The target was a bacterial transcriptional regulator of the HxlR family.

Target sequence: MYSIDDKDYPCSTSVAMRFIGGKWKAAILIHLRDKKRYSELRKELGNITERTLSLQLKELEADGVVIRTVLTDKPPLRVEYELSKFGQTLIPLLDTISAFGREIAKNSDKVIIVQKECSMLNEQ

Starting minibinder sequence: ESEEAKELFEKYREFYELLKNSGLSPEKQAEMQMVFYEAMDEFADFVEKVEKKMKGMSPETKARITKKLYLLLIAQVEIAMEILREEAAEANQ

Here is the predicted structure of the unmutated complex.
Amino acid sequence: MYSIDDKDYPCSTSVAMRFIGGKWKAAILIHLRDKKRYSELRKELGNITERTLSLQLKELEADGVVIRTVLTDKPPLRVEYELSKFGQTLIPLLDTISAFGREIAKNSDKVIIVQKECSMLNEQ
Amino acid sequence: ESEEAKELFEKYREFYELLKNSGLSPEKQAEMQMVFYEAMDEFADFVEKVEKKMKGMSPETKARITKKLYLLLIAQVEIAMEILREEAAEANQ
Repeated sequence: MYSIDDKDYPCSTSVAMRFIGGKWKAAILIHLRDKKRYSELRKELGNITERTLSLQLKELEADGVVIRTVLTDKPPLRVEYELSKFGQTLIPLLDTISAFGREIAKNSDKVIIVQKECSMLNEQ
Repeated sequence: ESEEAKELFEKYREFYELLKNSGLSPEKQAEMQMVFYEAMDEFADFVEKVEKKMKGMSPETKARITKKLYLLLIAQVEIAMEILREEAAEANQ
């Protein structure tokens, strides 16, 4: 049994999912391997709404996984996100999850590969 | 440095003061401030693209276009403040 913010989690797997679970958090973290402007991150994620991205980033910041920096050295102000040191430790795990997701896509008729011009990345 | 840049920083301060005096919950205030910051970052991306296209233009043309960009940003902040006033008024009903 684990406790985070006075909430109980039955096992270590549920603790991990508290931080990276859901549709968007893992994808956001992978795209933050390098520090990104908010606008860059939103474009890279494709069909994410501004409201959804803002909420996910707020939660990741509150959990100490990402760092938000507001740049006010010149107008207009700019916003950058990067992984914290803790957030950086999650990347090897997320790479493994991503590799598993690619294997699922190859082997399951339920997964339709759809490419959007703005979100397309070259795989190496 | 410019008059428009000074006005823009004044508008940023006006937005912040309006937000703090809004009567909205601290959570709602944080949400609106975050949305404001993110909207400003989207506009900054647009400004950067315009500046790239201005490469090679005369200093006079660059100054004219830059002034218009600041006026647009000031207007955007004024719209954000109007939205904030509406949110605050509804929350206090």

All structures here were modelled, and every effect on binding is a prediction rather than a measurement.

## Round 1: positions 44 and 73

The replacements A44->E and L73->M together ranked far worse than the starting design, which remained the reference. Binder A44 in helix 2 had rested against target P76 and R78, and L73 in helix 3 against the same proline. The variant could not be placed reliably. A carboxylate may be unwelcome beside this proline-rich loop, but either replacement could have been responsible.

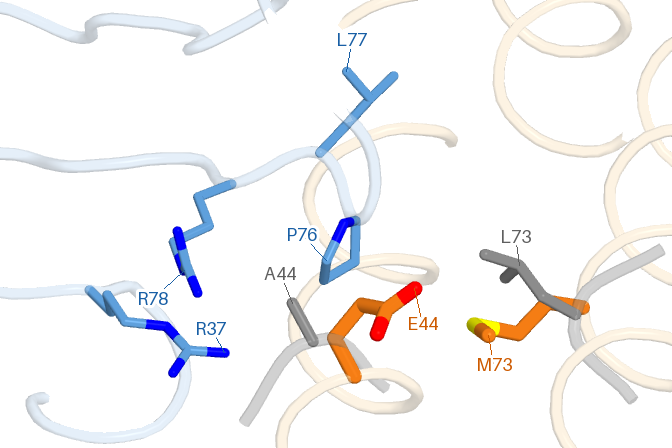
A44->E and L73->M with target R37, P76, L77 and R78; old side chains are gray, new ones orange and target residues blue. Only one of the repeated predictions is pictured each time, with dashes for its possible hydrogen bonds; the description keeps to bonds found in a majority of the models.

## Round 2: position 41

D41->S was predicted to be strongly deleterious and was dropped. This helix 2 aspartate had formed a salt bridge with target R37 and hydrogen bonds to target S39 and the backbone of Y38, S39 and V79. No dependable binding mode emerged with serine, which presumably lacked the reach and charge to sustain that network.

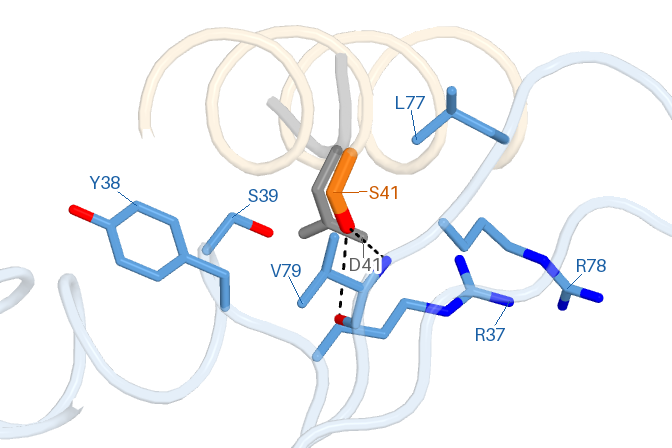
D41->S among target R37, Y38, S39 and V79.

## Round 3: positions 37 and 38

With Y37->R and E38->D, the binder was predicted to bind much more weakly, so the reference stood. Binder Y37 had covered target V70 and L77, while E38 lay against target Y38 and hydrogen-bonded to S54. The new pose was uncertain. Arginine may suit that nonpolar patch poorly and aspartate may fall short of the serine, but their effects were not separated.

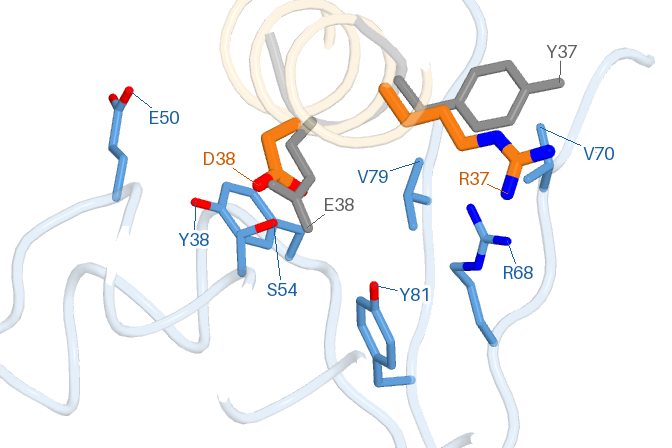
Y37->R and E38->D, laid onto the earlier design's pose, with target Y38, S54, R68 and V70.

## Round 4: position 41

The replacement D41->R ranked far worse and was discarded. The model gave no trustworthy placement, but a long cation would be expected to repel target R37 and fit badly where aspartate had engaged the backbone. Taken with the serine result, this suggested a specific need for a compact acid.

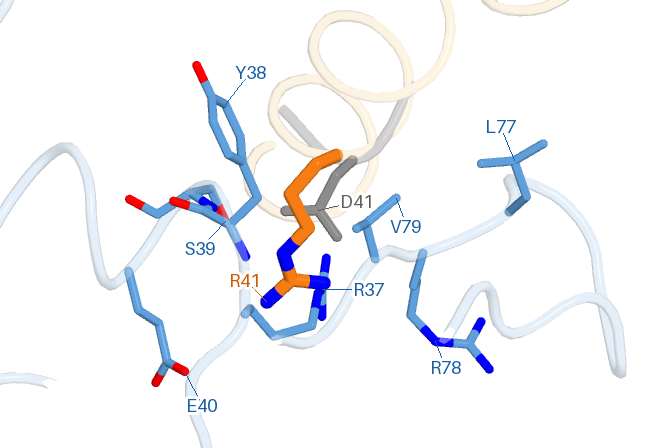
D41->R, superposed on the earlier design's pose, with target R37, Y38, S39 and V79.

## Round 5: positions 38 and 70

Combining E38->I with Y70->V was predicted to be deleterious, and neither was kept. Isoleucine could not reproduce the hydrogen bond from binder E38 to target S54, and valine offered less reach than Y70, which had extended from helix 3 to target P75. Without a reliable pose, the cause remained open.

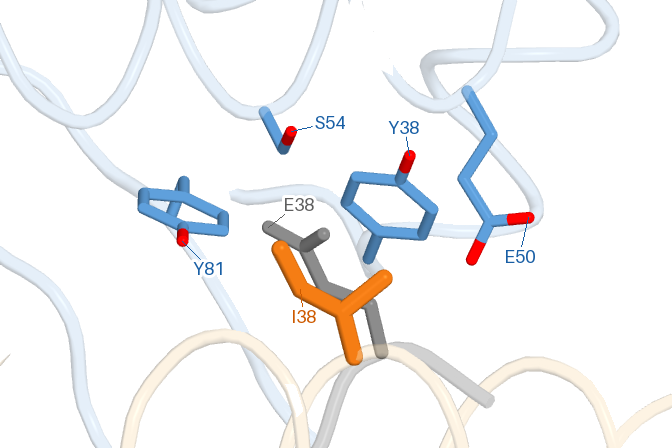
E38->I with target Y38, E50, S54 and Y81.

## Round 6: position 39

A39->K ranked better and became the reference. The alanine in helix 2 had made no consistent contact, whereas lysine reached target E50 and formed a salt bridge. As this was the only replacement, the gain belonged to it, most likely through the added charge pair.

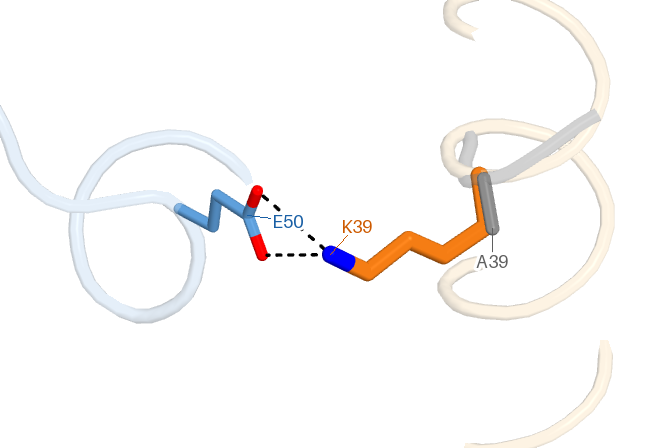
A39->K beside target E50.

## Round 7: positions 35 and 38

The variant carrying V35->R and E38->A was predicted to bind much more tightly, and both replacements were carried forward. Binder V35 had only grazed target S54. Arginine lay along target E50 and R51 and formed a salt bridge with E50, despite the nearby positive charge of R51. Binder A38 still touched target Y38 but gave up the glutamate's hydrogen bonds to target S54 and Y81.

Elsewhere, binder E31 gained contact with target L55, binder Y37 reached target R68 and V79, and binder E42 no longer sat close to target E50. Removing bulk and negative charge may have let helix 2 settle more snugly, although the credit could not be divided between the replacements.

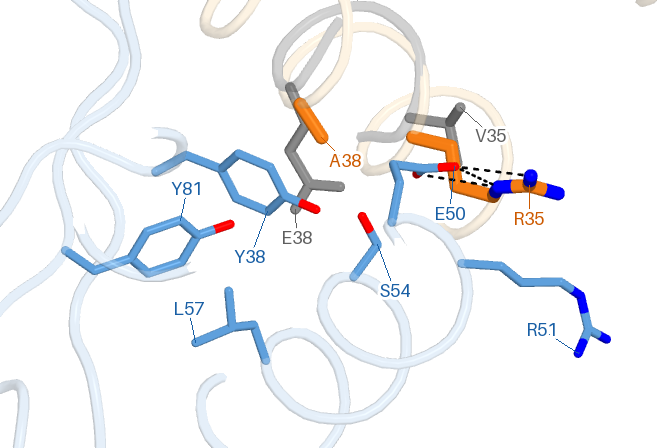
E38->A and V35->R with target Y38, E50, R51, S54 and Y81.

## Round 8: positions 8 and 73

Together, L8->V and L73->N were predicted to be beneficial, giving a new reference. In helix 1, leucine had touched target P76, whereas valine met P75. Binder N73 kept its predecessor's contact with P76. Binder F43 and V47 also came against that proline, and A44 against target R78, while binder Y70 lost a hydrogen bond to the P75 backbone. Trimming the side chains perhaps allowed the target loop to seat better among the helices.

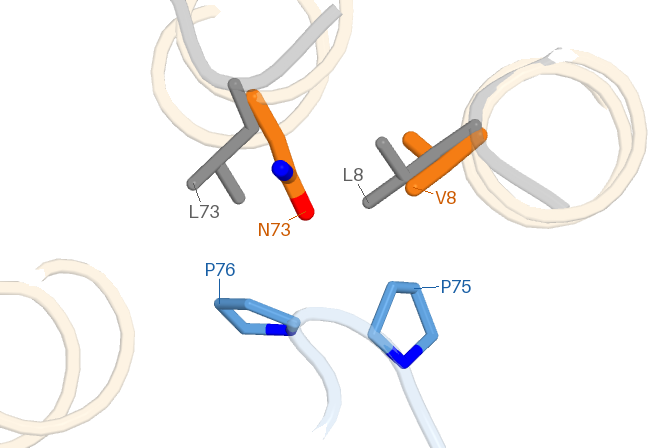
L8->V and L73->N around target P75 and P76.

## Round 9: position 49

K49->E was predicted to be neutral, leaving the reference unchanged. The helix 2 lysine had been near the like-charged target K43, and glutamate made no lasting contact. Apparently that repulsion cost little, and reversing the charge produced no stable salt bridge.

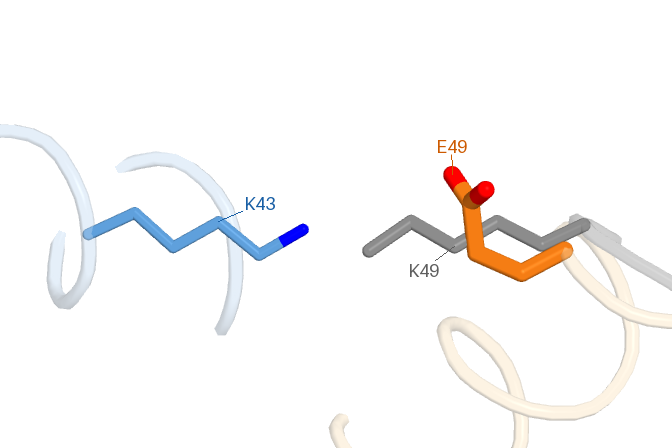
K49->E near target K43.

## Round 10: positions 42 and 48

The pair E42->H and E48->G ranked worse and was set aside. Binder E42 had lain against target Y38 and S39 and paired with R42, while binder E48 had paired with target R37. Neither new residue held a contact, and binder D41 lost its packing against target R78. The missing salt bridges were a plausible cause, though glycine may also have destabilized helix 2.

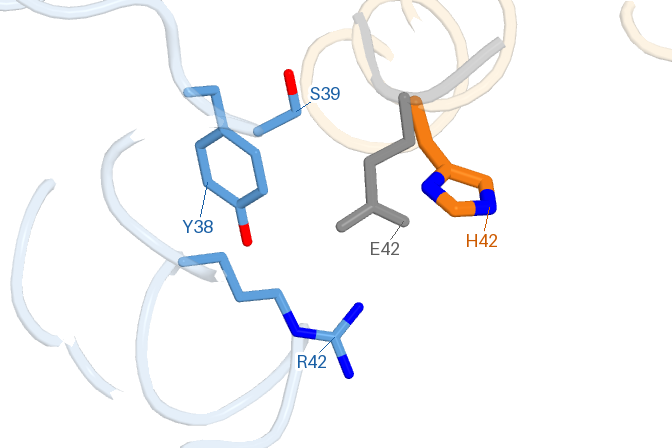
E42->H with target Y38, S39 and R42.

## Round 11: positions 30 and 70

A30->E with Y70->V ranked about level with the reference and was not adopted. Binder A30 had scarcely reached target K58. Glutamate rested against it, and a backbone hydrogen bond appeared between binder E27 and that lysine. Binder V70 lost the tyrosine's contact with target P75. Either these changes mattered little or they offset each other.

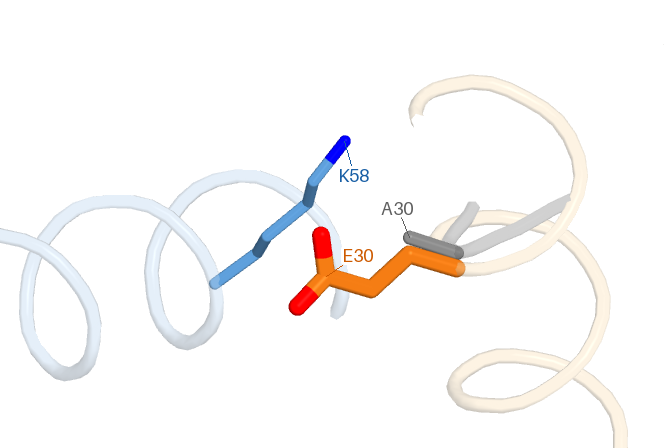
A30->E beside target K58.

## Round 12: position 47

Predicted binding was essentially unchanged by V47->M, so valine stayed. Both side chains reached from helix 2 to target P76, although binder F9 lost contact with target T72 in the variant. The site seemed to accept a longer nonpolar residue without rewarding it.

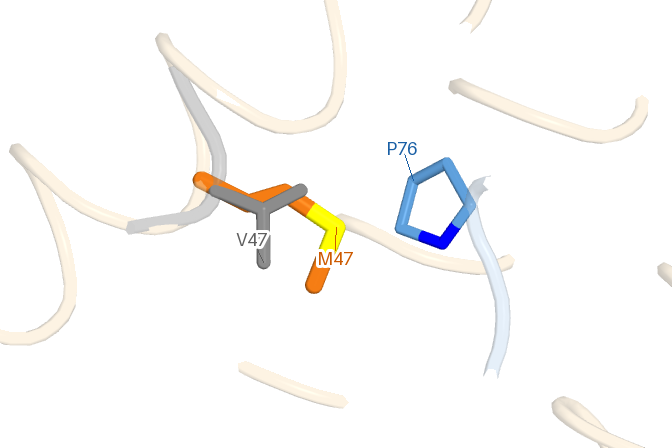
V47->M against target P76.

## Round 13: positions 12 and 35

Introducing Y12->K and R35->Y was predicted to be strongly deleterious, and the reference was retained. In helix 1, lysine still touched target L77 but lacked the tyrosine's hydrogen bond to its backbone. Binder Y35 stayed against target E50 without the salt bridge or the contact with R51.

The losses extended further: binder A5 left target P75, binder F9 left target T72, and binder D41 lost its backbone hydrogen bond with target R37. Polar interactions had gone at separate parts of the interface, so either replacement might have dominated.

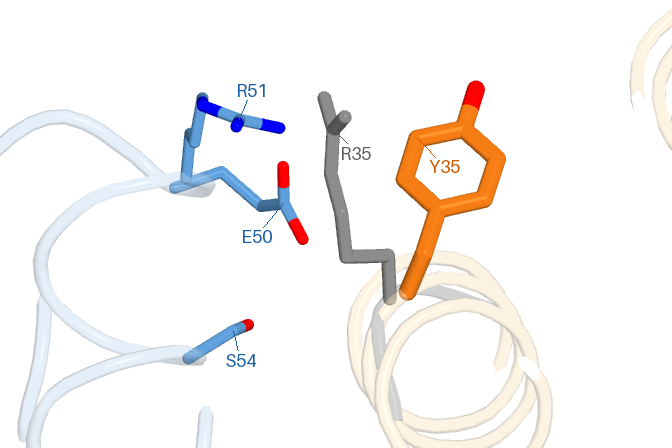
R35->Y with target E50, R51 and S54.

## Round 14: positions 34 and 38

M34->K plus A38->L ranked far worse, and both were dropped. Binder M34 had nestled against target L57, K58 and R68, whereas lysine only skimmed that region. Leucine touched target Y38, S54 and V79, but binder R35 lost its packing and salt bridge with target E50, and binder E31 lost target L55. The larger residue may have propped the helix away, and lysine probably suited the methionine's partly nonpolar, partly basic site poorly.

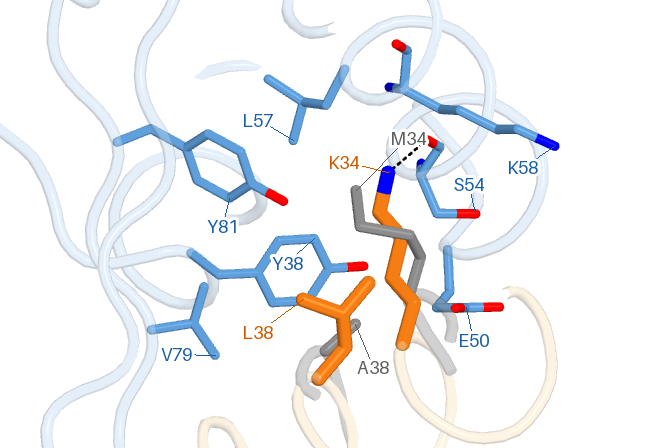
M34->K and A38->L with target Y38, E50, S54, L57, K58 and V79.

## Round 15: position 37

Y37->D came out as neutral in the prediction and was not carried forward. The binder tyrosine had spread across target R68, V70, L77 and V79. Aspartate kept L77 and formed a salt bridge with R68, while binder A38 lost contact with target E50 and binder D41 lost its hydrogen bond to the target Y38 backbone. The new charge pair may have compensated for these losses.

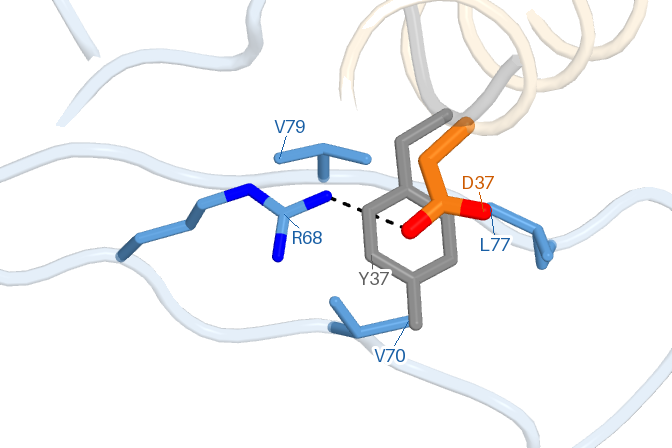
Y37->D with target R68, V70, L77 and V79.

## Round 16: positions 37 and 44

The ranking hardly moved with Y37->M and A44->W, so the reference held. Methionine retained target V70 and L77 but not R68 or V79. Tryptophan kept the alanine's contacts with target P76 and R78 and extended to R37, K74 and P75. Salt bridges appeared from binder D45 to target R37 and from binder E51 to target K74, while binder A38 and D41 suffered the same losses as in round 15.

The added contacts brought no net gain. Still, the accommodation of tryptophan argued against size at position 44 as the sole explanation for round 1.

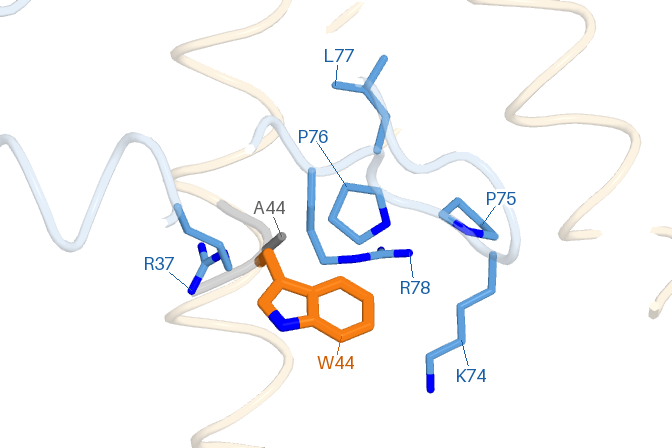
A44->W with target R37, K74, P75, P76 and R78.

## Round 17: position 31

E31->D ranked about the same as the reference, and glutamate was kept. Both acids touched target L55 from helix 2, but the salt bridge switched from target R51 to K58. With alternative basic partners nearby, side-chain length seemed to matter little.

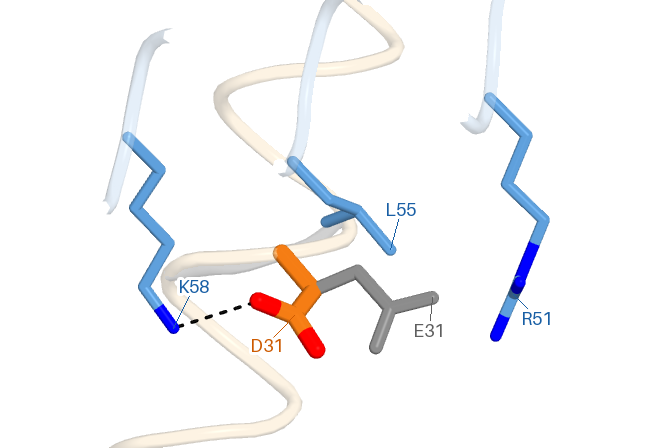
E31->D with target R51, L55 and K58.

## The resulting design

The best design overall was the reference from round 8, carrying L8->V, V35->R, E38->A, A39->K and L73->N. It ranked far better than the start, and its interface was predicted with confidence.

Final sequence: ESEEAKEVFEKYREFYELLKNSGLSPEKQAEMQMRFYAKMDEFADFVEKVEKKMKGMSPETKARITKKLYLLNIAQVEIAMEILREEAAEANQ

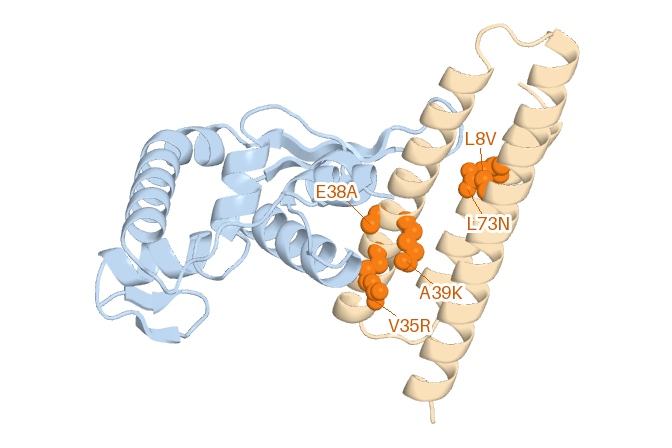
The whole final complex, with the target pale blue, the binder pale orange and side chains that differ from the start as orange spheres.

## What the predictions favored

The predictions favored a helix 2 whose charges matched the target locally. The clearest requirement was aspartate at binder position 41, engaging target R37, S39 and the nearby backbone; serine and arginine both ranked far worse. Acids at binder positions 42 and 48, tested together, suited target R42 and R37. Target E50 called for basic partners, namely lysine at binder position 39 and probably arginine at 35.

Alanine was the best-supported choice at binder position 38, with methionine at 34 against target L57 and K58, although both judgments rested on paired replacements. Binder position 37 accepted tyrosine, aspartate or, alongside W44, methionine. The target's P75 to L77 loop was held by largely nonpolar binder side chains, with V8 and N73 jointly preferred to leucines and Y12 hydrogen-bonding to the loop backbone. The replacements tried at binder positions 31, 47 and 49 made little difference.

Beyond preserving D41, the paired results suggested avoiding bulky aliphatic residues at binder position 38, positive charge at 34 or 37, and replacements that remove the polar interactions of binder Y12, R35, E42 and E48.